The DUF91 domain-containing protein from Gammaproteobacteria posed a problem of mixed chemistry. Its site combined nonpolar helical surfaces with loops rich in polar groups, so a binder had to cover the former without stranding the latter away from water.

Target sequence: MKKIARICWNSNGWITPSGRPGKSSNKDSYEYQNGYGHEEWLLDTTKIIDGYHYGYIQAIGKHRDTYLNQVFDVSLYSINSDTKQRWWLGEIKNLEVVSAEESERVYKQYKKNGWYKEMLSQLNSVGANIEEFKNFVTADIFSVVRYKPEDLNLLDEPQEFSADDPAVTSNYYNLKNKKVEPNLESAKGFKFVAGHTEGKSKAKRSYSDYKKEVSLLHNQLQTALYEELSQHYGADFVATEQSCGSGNRIDLVVEEDSRYSLYEIKTSSSAKSCIREALGQLMEYAFYNDDIRIDKLVIVSPHELKNSDVEYLARIKEKFSLPIEYMAYQGGIPLCLYLNQITTLSEM

Starting minibinder, 86 residues: SERERILSVAQSAIFLLMEMVFLGRGDDEIFREIREDVEELHRRVKEVPESVYDEAFEALDSAKEDPKRLKDAVVKLLRQVVELYQ

Predicted starting complex, target first:
């Protein structure tokens, strides 16, 4: 049976608790009062017992006896209460509901493996109410679902969908029948909407400080470039984070005479790497659905071109008749970013 | 501008060092790329003492055997370069 479940907001990929930001603003809610939701470990597939990851979904846990012995394909979404944005996450296939007795065995195994202590430490690190967790999350409700890691089918990135979407018409944490597919970002065509949207951390968990630093630089360049181009062309003609209809977003778009120049910002370690990566993305953005009138395709990176890069781009432009441009862009990066990166390296 | 070029080379070297430290790269290609960045800084940034460049080049010559020495020497160079623009 195909179902839909809302899970509590989390900005750590539902692997560890992320604290109060984005959680319910209702002062009477559990997650507001205690700084966590029980669902915040649902996707931590590093914790496996006999081939299963065990977790909690409130919609099932409240009515476990009703759902016991049933198997679901459960689509997951979440709502950020600070931004009101709704995010489709993916699907867990063959999700099984577990008994109170099985939950008690899992709880004991988590304690034995040190995983329960790990969860308490994670709650502490975000200022959550650890004593309420211990008192409220008893052994019999510690886990209410299980699934095999290979049955977890997350989207590459969470996809925003409308509050009016026919797939989900209620914000309640009840288990819903999935009657239709949501209208995800990947299904949206290009529609130019001027304005700046600050770059966001990907909903997928970052695994290294390297990825964090690359994202920080990218966001700094994007903001600075937006401000510069808006000053030059006018704010009504510049937009960031625009949907292209492939499920991905264009870093920055400039409109001139109902034609569009698409900018892709890359922060890889060399101009060659930036060109390689940007070309693939710009081709996708411009041509996946063929509904954008293209003026220019601009590769933006902090690197000056070497002579071999210039020759390469010239051959690509000539052989394919593509309006590719390269912009070396270093402006707007605060010196403190460089110094923080250098300090991080020196401490290793 | 010249400032922008210099800071672009510094950023390249910072990310190459991050690939060494966080991603565990230690092949000849990354050492050659770091050497190219150090050489470019050497040509453009004369305000940094020659001894700092010498130390970085010596560390590059032994990079396979002592990547920590390379990281430390290039970090020292990069800090002095970036601090010129404070």
């Amino acid at each position: 049976m195909k179902k839909i479940a809302r899970i509590c907001w989390n900005s750590n990929g539902w692997i560890t608790p992320s604290g109060r930001p984005g959680k319910s603003s209702n002062k009477d809610s559990y997650e507001y009062q205690n700084g966590y939701g029980h669902e915040e470990w649902l996707l931590d597939t590093t914790k496996i017992i006999d081939g299963y990851h065990y977790g909690y979904i409130q919609a099932i846990g409240k009515h476990r006896d009703t759902y016991l012995n049933q198997v679901f394909d459960v689509s997951l979404y979440s709502i950020n209460s600070d931004t009101k944005q709704r995010w489709w996450l993916g699907e867990i296939k063959n999700l099984e509901v577990v008994s109170a007795e099985e939950s008690e065995r899992v709880y004991k195994q988590y304690k034995k493996n040190g995983w329960y202590k790990e969860m308490l430490s994670q709650l502490n690190s975000v200022g959550a109410n650890i004593e309420e967790f211990k008192n409220f999350v008893t052994a019999d409700i510690f886990s209410v679902v299980r699934y095999k890691p290979e049955d977890l089918n997350l989207l590459d990135e969470p996809q925003e969908f409308s509050a009016d979407d026919p797939a989900v018409t209620s914000n309640y944490y009840n288990l819903k029948n999935k009657k239709v597919e949501p209208n995800l970002e990947s299904a949206k065509g290009f529609k130019f909407v001027a304005g700046h949207t600050e770059g966001k951390s990907k909903a997928k968990r970052s695994y290294s400080d390297y990825k964090k630093e690359v994202s920080l630089l990218h966001n700094q360049l994007q903001t600075a470039l937006y401000e510069e181009l808006s000053q030059h062309y006018g704010a009504d003609f510049v937009a960031t984070e625009q949907s292209c209809g492939s499920g991905n977003r264009i870093d920055l778009v400039v409109e001139e005479d109902s034609r569009y120049s698409l900018y892709e910002i890359k922060t890889s370690s060399s101009a060659k790497s930036c060109i390689r990566e940007a070309l693939g993305q710009l081709m996708e953005y411009a041509f996946y659905n063929d509904d954008i009138r293209i003026d220019k395709l601009v590769i933006v990176s902090p690197h000056e071109l070497k002579n071999s890069d210039v020759e390469y781009l010239a051959r690509i432009k000539e052989k394919f008749s593509l309006p590719i441009e390269y912009m070396a862009y270093q402006g707007g990066i605060p010196l403190c970013l460089y110094l923080n990166q250098i300090t991080t390296l020196s401490e290793m | 501008s010249e400032r922008e070029r210099i800071l672009s080379v510094a950023q390249s070297a910072i990310f190459l060092l991050m690939e060494m430290v966080f991603l565990g790269r230690g092949d000849d290609e990354i050492f050659r790329e770091i050497r190219e960045d150090v050489e470019e800084l050497h040509r453009r940034v004369k305000e940094v003492p020659e001894s700092v460049y010498d130390e970085a080049f010596e560390a590059l010559d032994s990079a396979k055997e002592d990547p920590k020495r390379l990281k430390d020497a290039v970090v020292k160079l990069l800090r002095q370069v970036v601090e010129l623009y404070q």

All structures and effects on binding came from a predictive model, and none was measured. The binder met the target mainly through helices 1 and 4. Each design was made from the best one so far, called the parent sequence. Below, residues numbered up to 86 belong to the binder, and those above 200 to the target.

## Design 1: L16Y and E19Q

In helix 1, Leu16 rested against Ser269, while Glu19 touched Tyr210 and hydrogen-bonded to Ser269. By the model, the mutated design was about as likely to bind, and the parent sequence stayed. Gln19 kept both contacts, Tyr16 only grazed Ser269 and Ser270, and Ser12 lost its backbone bond to Ser269. The ring apparently added little.

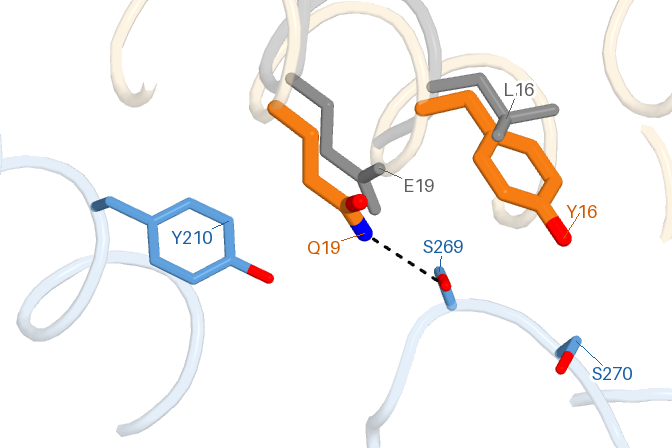
L16Y and E19Q, with old side chains gray, new ones orange, and target Tyr210, Ser269 and Ser270 blue. These views use one predicted model apiece and draw its polar contacts as dashes; the text counts only contacts that most of the models share.

## Design 2: R79W

Arg79 in helix 4 lay against Ile342 and hydrogen-bonded to Thr343. Tryptophan made predicted binding less likely. The model could not place this binder reliably, so a poor fit for the rigid ring was only a guess.

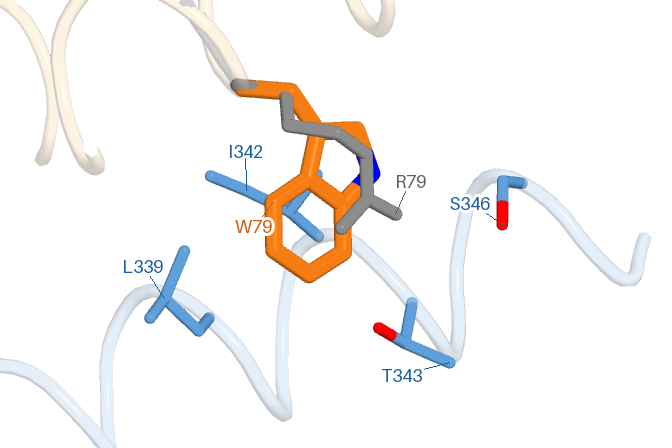
R79W overlaid on the earlier pose, near target Ile342 and Thr343.

## Design 3: L78I and R79T

Both original helix 4 residues touched Ile342, with Arg79 also bonding to Thr343. The model rated this design less likely to bind and left its position uncertain. Adjacent beta-branched residues, which generally favor helices less, may have been responsible.

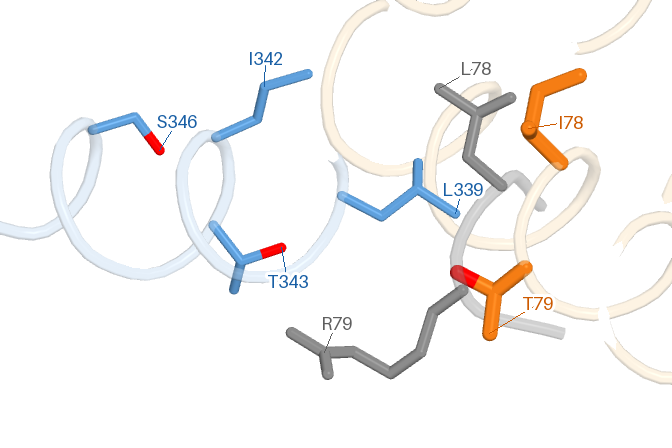
L78I and R79T beside target Ile342 and Thr343.

## Design 4: S12T and I14V

On helix 1, Ser12 hydrogen-bonded to the Ser269 backbone, and Ile14 contacted Gln341 and Ile342. Binding became less likely in the model. No dependable arrangement emerged to show whether the methyl group added at 12 or the one removed at 14 mattered.

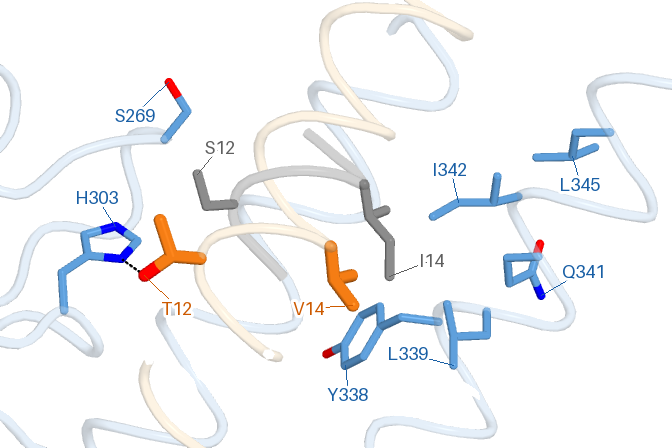
S12T and I14V near target Ser269, Gln341 and Ile342.

## Design 5: A10V and F15L

Ala10 in helix 1 had no lasting target contact, whereas Phe15 met Val214, Leu217, Thr267 and Ser269. This design was far more likely to bind, by the model, and became the parent sequence. Val10 brushed Tyr338, and Leu15 retained only Leu217 and Ser269. Gln11, Glu19 and Lys71 gained packing against Pro302, Ser269 and Leu345, respectively, although Ser12 lost its backbone bond and Gln86 left Leu339. The smaller leucine may have let the helix settle better, but neither mutation was tested alone.

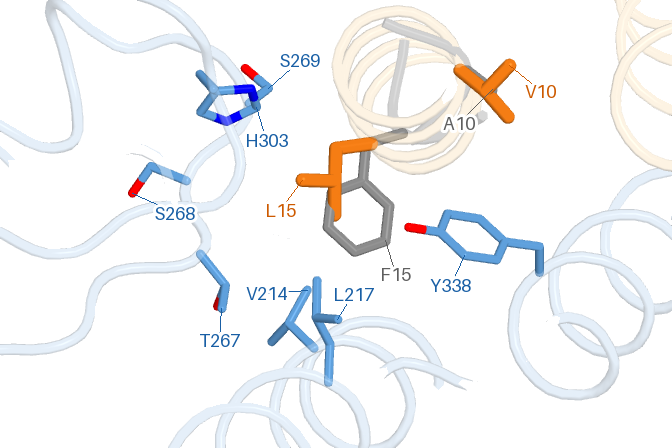
A10V and F15L with target Val214, Leu217, Thr267, Ser269 and Tyr338.

## Design 6: E4Q and S12Y

In helix 1, Glu4 had no regular partner, and Ser12 only skimmed Ser269 and His303. The pair lowered the modelled likelihood of binding. Gln4 stayed free, while Tyr12 pressed against Ser269, Ser270 and His303. Leu7, Gln11 and Leu23 all lost contacts, suggesting that the ring shifted the helix.

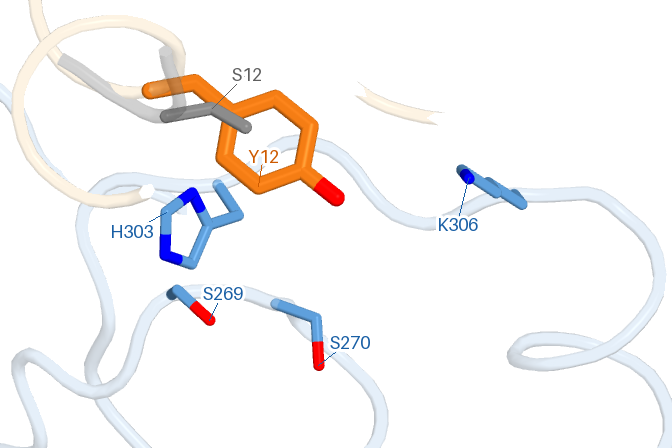
S12Y beside target Ser269, Ser270 and His303.

## Design 7: L15Y

Leu15 sat against Leu217 and Ser269. With tyrosine there, the model found binding far less likely. Tyr15 reached Val214, Thr267, Ser268 and Ser269, and Ser12 regained its backbone bond, but the hydrogen bonds from Gln11 to Gln341 and Glu19 to Ser269 disappeared. As with phenylalanine, an aromatic ring touched more residues yet seemed to seat the helix less well.

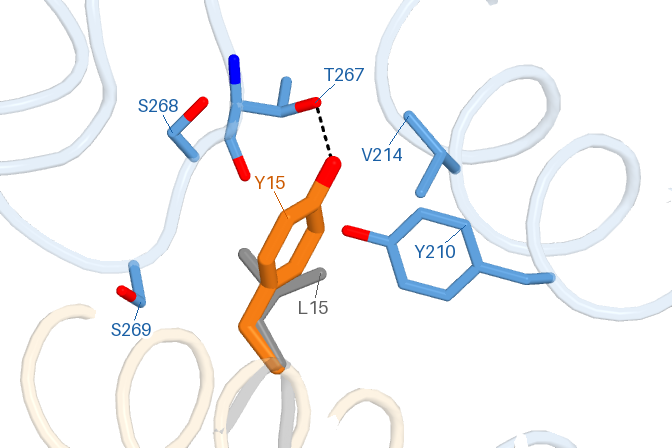
L15Y near target Val214, Thr267 and Ser269, with the old binder overlaid on the new pose.

## Design 8: E19M and F22R

Glu19 contacted Tyr210 and bonded to Ser269, while Phe22, a turn along helix 1, covered Ser206, Asp209, Tyr210, Glu213 and Met348. The result was far less likely to bind, according to the model, and had no trustworthy placement. Removing a hydrogen-bonding group, an aromatic face or both could have explained this.

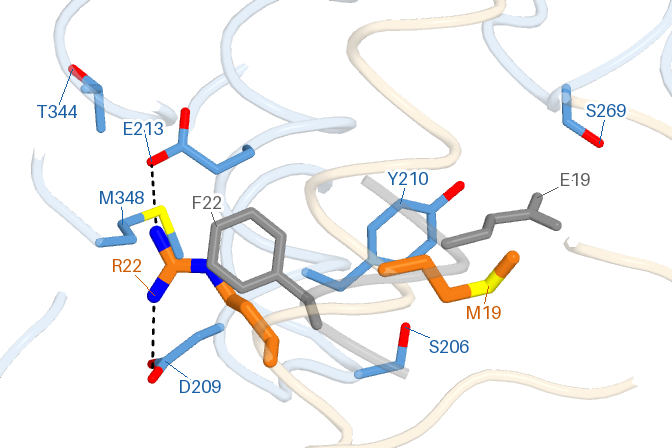
E19M and F22R with target Asp209, Tyr210, Ser269 and Met348.

## Design 9: F22T and V75L

Phe22 covered that same patch, and Val75 in helix 4 touched Leu345 and Ser346. Predicted binding was less likely than for the parent sequence. Thr22 kept only Tyr210 and Met348, while Leu75 added Ile342. Nearby Glu19, Val21 and Leu23 also lost packing, so the ring may have steadied this end of helix 1, though its effect was not isolated.

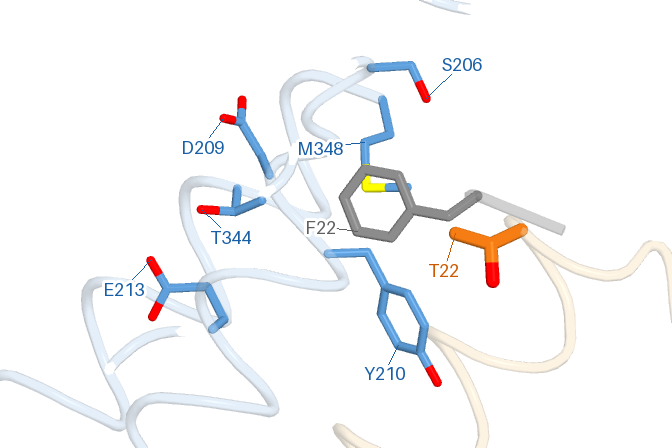
F22T near target Asp209, Tyr210, Glu213 and Met348.

## Design 10: S8L

Ser8, early in helix 1, hydrogen-bonded to Gln330 and the Pro302 backbone. The model judged the leucine design more likely to bind, and it became the parent sequence. Leu8 nestled among Pro302, Glu304, Ala328, Tyr329 and Gln330. Leu7 also gained Gln330, and Glu33 formed a salt bridge with Lys306. Broad packing probably outweighed hydrogen bonds that water could also supply.

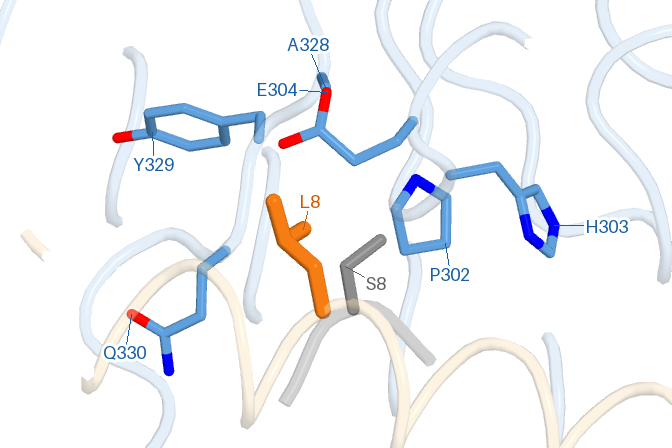
S8L among target Pro302, Glu304, Ala328, Tyr329 and Gln330.

## Design 11: E4F and S12Y

Glu4 grazed Gln330, and Ser12 now hydrogen-bonded to His303. Together, these mutations made binding far less likely in the model. Phe4 remained marginal. Tyr12 packed against and bonded to Pro302 and His303, but Leu7 lost Gln330, and Leu8 lost Glu304 and Ala328. Tyrosine again seemed to gain contacts at its neighbors' expense.

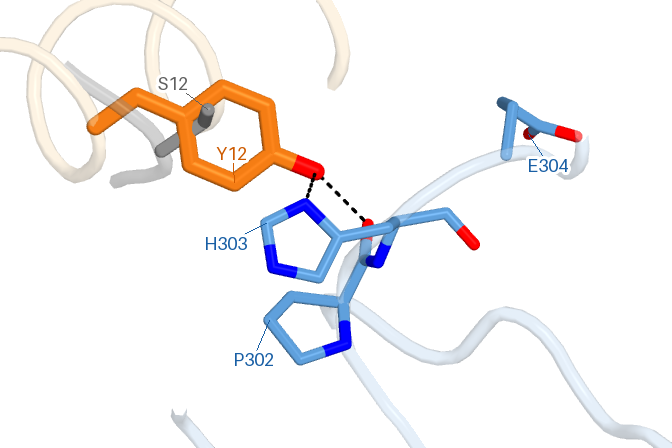
S12Y beside target Pro302, His303 and Glu304.

## Design 12: L8E

Leu8 occupied the patch between Pro302 and Gln330. Glutamate left the design less likely to bind, by the model. Glu8 touched only Glu304 and Gln330, and Leu7 and Gln11 lost packing. Repulsion from the negative Glu304 and reduced nonpolar coverage were the likely causes.

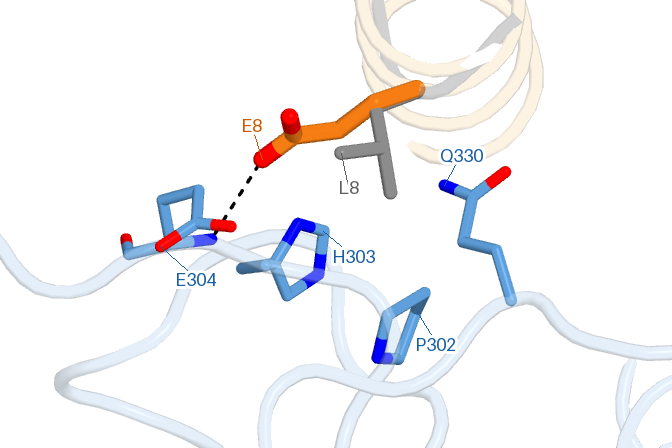
L8E near target Glu304 and Gln330, with the old binder overlaid on the new pose.

## Design 13: L7H and V82Y

Leu7 in helix 1 and Val82 in helix 4 shared Leu335 and Tyr338. Leu7 also met Gln330, and Val82 met Leu339 and Ile342. The modelled likelihood of binding fell sharply, with no reliable docking position. This largely nonpolar surface may have tolerated the added polarity or bulk poorly.

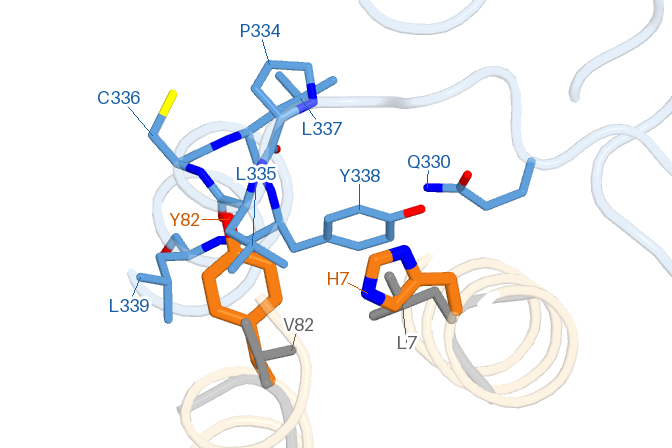
L7H and V82Y overlaid on the earlier pose, near target Leu335, Tyr338 and Leu339.

## Design 14: D37N and Y85F

Asp37 in helix 2 made no consistent target contact, and Tyr85 in helix 4 leaned on Leu335. The design came out more likely to bind in the model and became the parent sequence. Asn37 stayed clear, Phe85 kept Leu335, and Ser12 gained a bond to the Pro302 backbone. Removing a hydroxyl beside leucine may have helped, but the contacts did not show which mutation mattered.

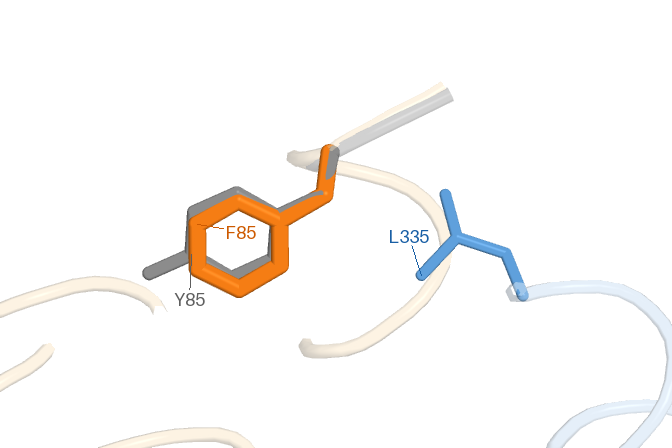
Y85F beside target Leu335, with the old binder overlaid on the new pose.

## Design 15: L16F and L78K

Leu16 touched Ser269, and Leu78 touched Ile342. The model considered this design far less likely to bind and could not position it with confidence. Since an aromatic residue at 16 had been tolerated in design 1, a charge beside nonpolar Ile342 was the stronger, though unproven, suspect.

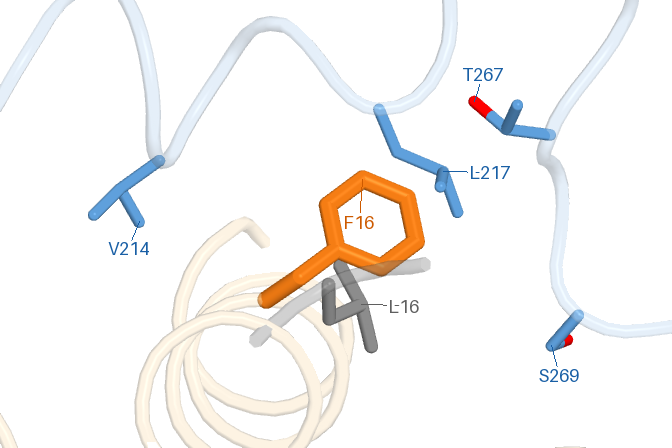
L16F near target Val214, Leu217, Thr267 and Ser269.

## Design 16: V75F

Val75 rested on Ser346 in this parent sequence. Binding was predicted to be less likely with phenylalanine. Phe75 added Ile342 and Leu345, and Phe22 also reached Leu345. However, Leu17 lost Leu345, and Gln341 lost both its bond to Gln11 and its contact with Met18. Extra bulk on helix 4 probably disturbed helix 1.

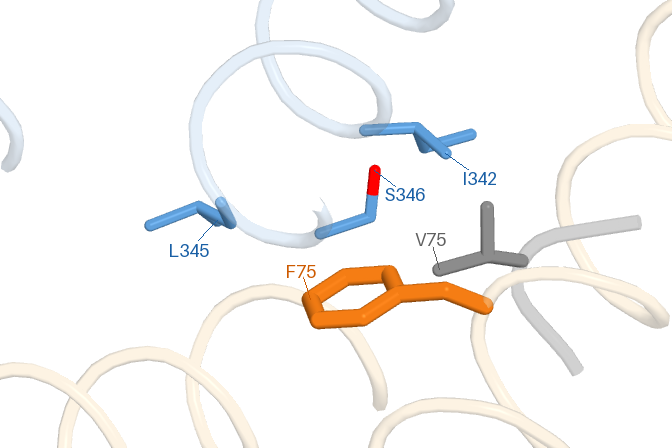
V75F beside target Ile342, Leu345 and Ser346.

## Design 17: E19Q

Glu19 lay against Tyr210 and Ser269, hydrogen-bonding to the latter. Alone, this mutation made the design less likely to bind, by the model. Gln19 kept those contacts and added a bond to Tyr210, so the contacts did not explain the decline. The charge may have mattered here, with L16Y or the different parent sequence masking its loss in design 1.

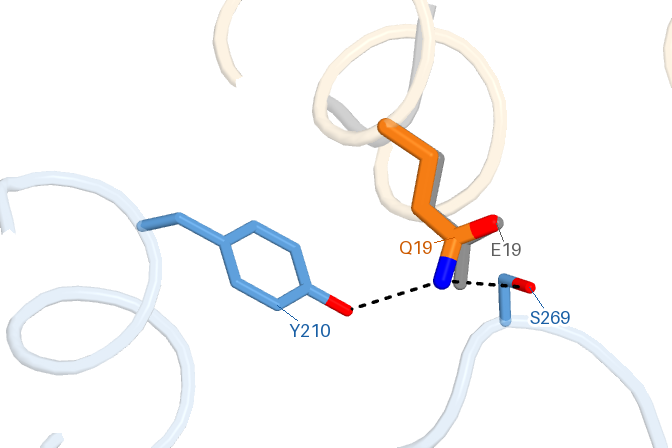
E19Q beside target Tyr210 and Ser269.

## The final sequence

Design 14 was the best overall, carrying S8L, A10V, F15L, D37N and Y85F. By the model, it was far more likely to bind than the start, and its interface was confidently predicted.

Final sequence: SERERILLVVQSAILLLMEMVFLGRGDDEIFREIRENVEELHRRVKEVPESVYDEAFEALDSAKEDPKRLKDAVVKLLRQVVELFQ

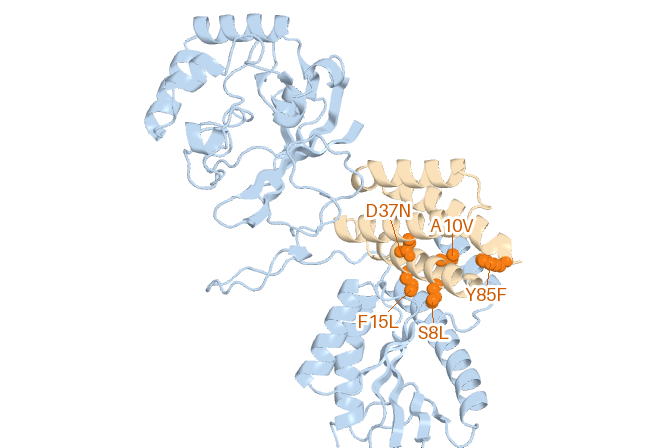
The final complex, with the target pale blue, the binder pale orange and the mutated side chains as orange spheres.

## What the predictions favored

Along binder helix 1, the predictions favored leucine at 8 against the Pro302 and Gln330 loops, and leucine at 15 against Leu217, introduced together with Val10. They also favored keeping a small Ser12 near His303, Gln11 bonded to Gln341, Glu19 bonded to Ser269, and aromatic Phe22 over Tyr210. Nonpolar Leu7, Ile14, Met18, Leu78, Val82 and Phe85, with Arg79 and a compact Val75, covered the target helix from Leu335 to Ser346.

Single mutations argued against glutamate at 8, tyrosine at 15, glutamine at 19, phenylalanine at 75 and tryptophan at 79. Paired mutations more tentatively warned against bulk at 12, losing the ring at 22, and polar groups at 7, 78 or 82. Overall, the model favored added packing when it left the neighboring contacts intact.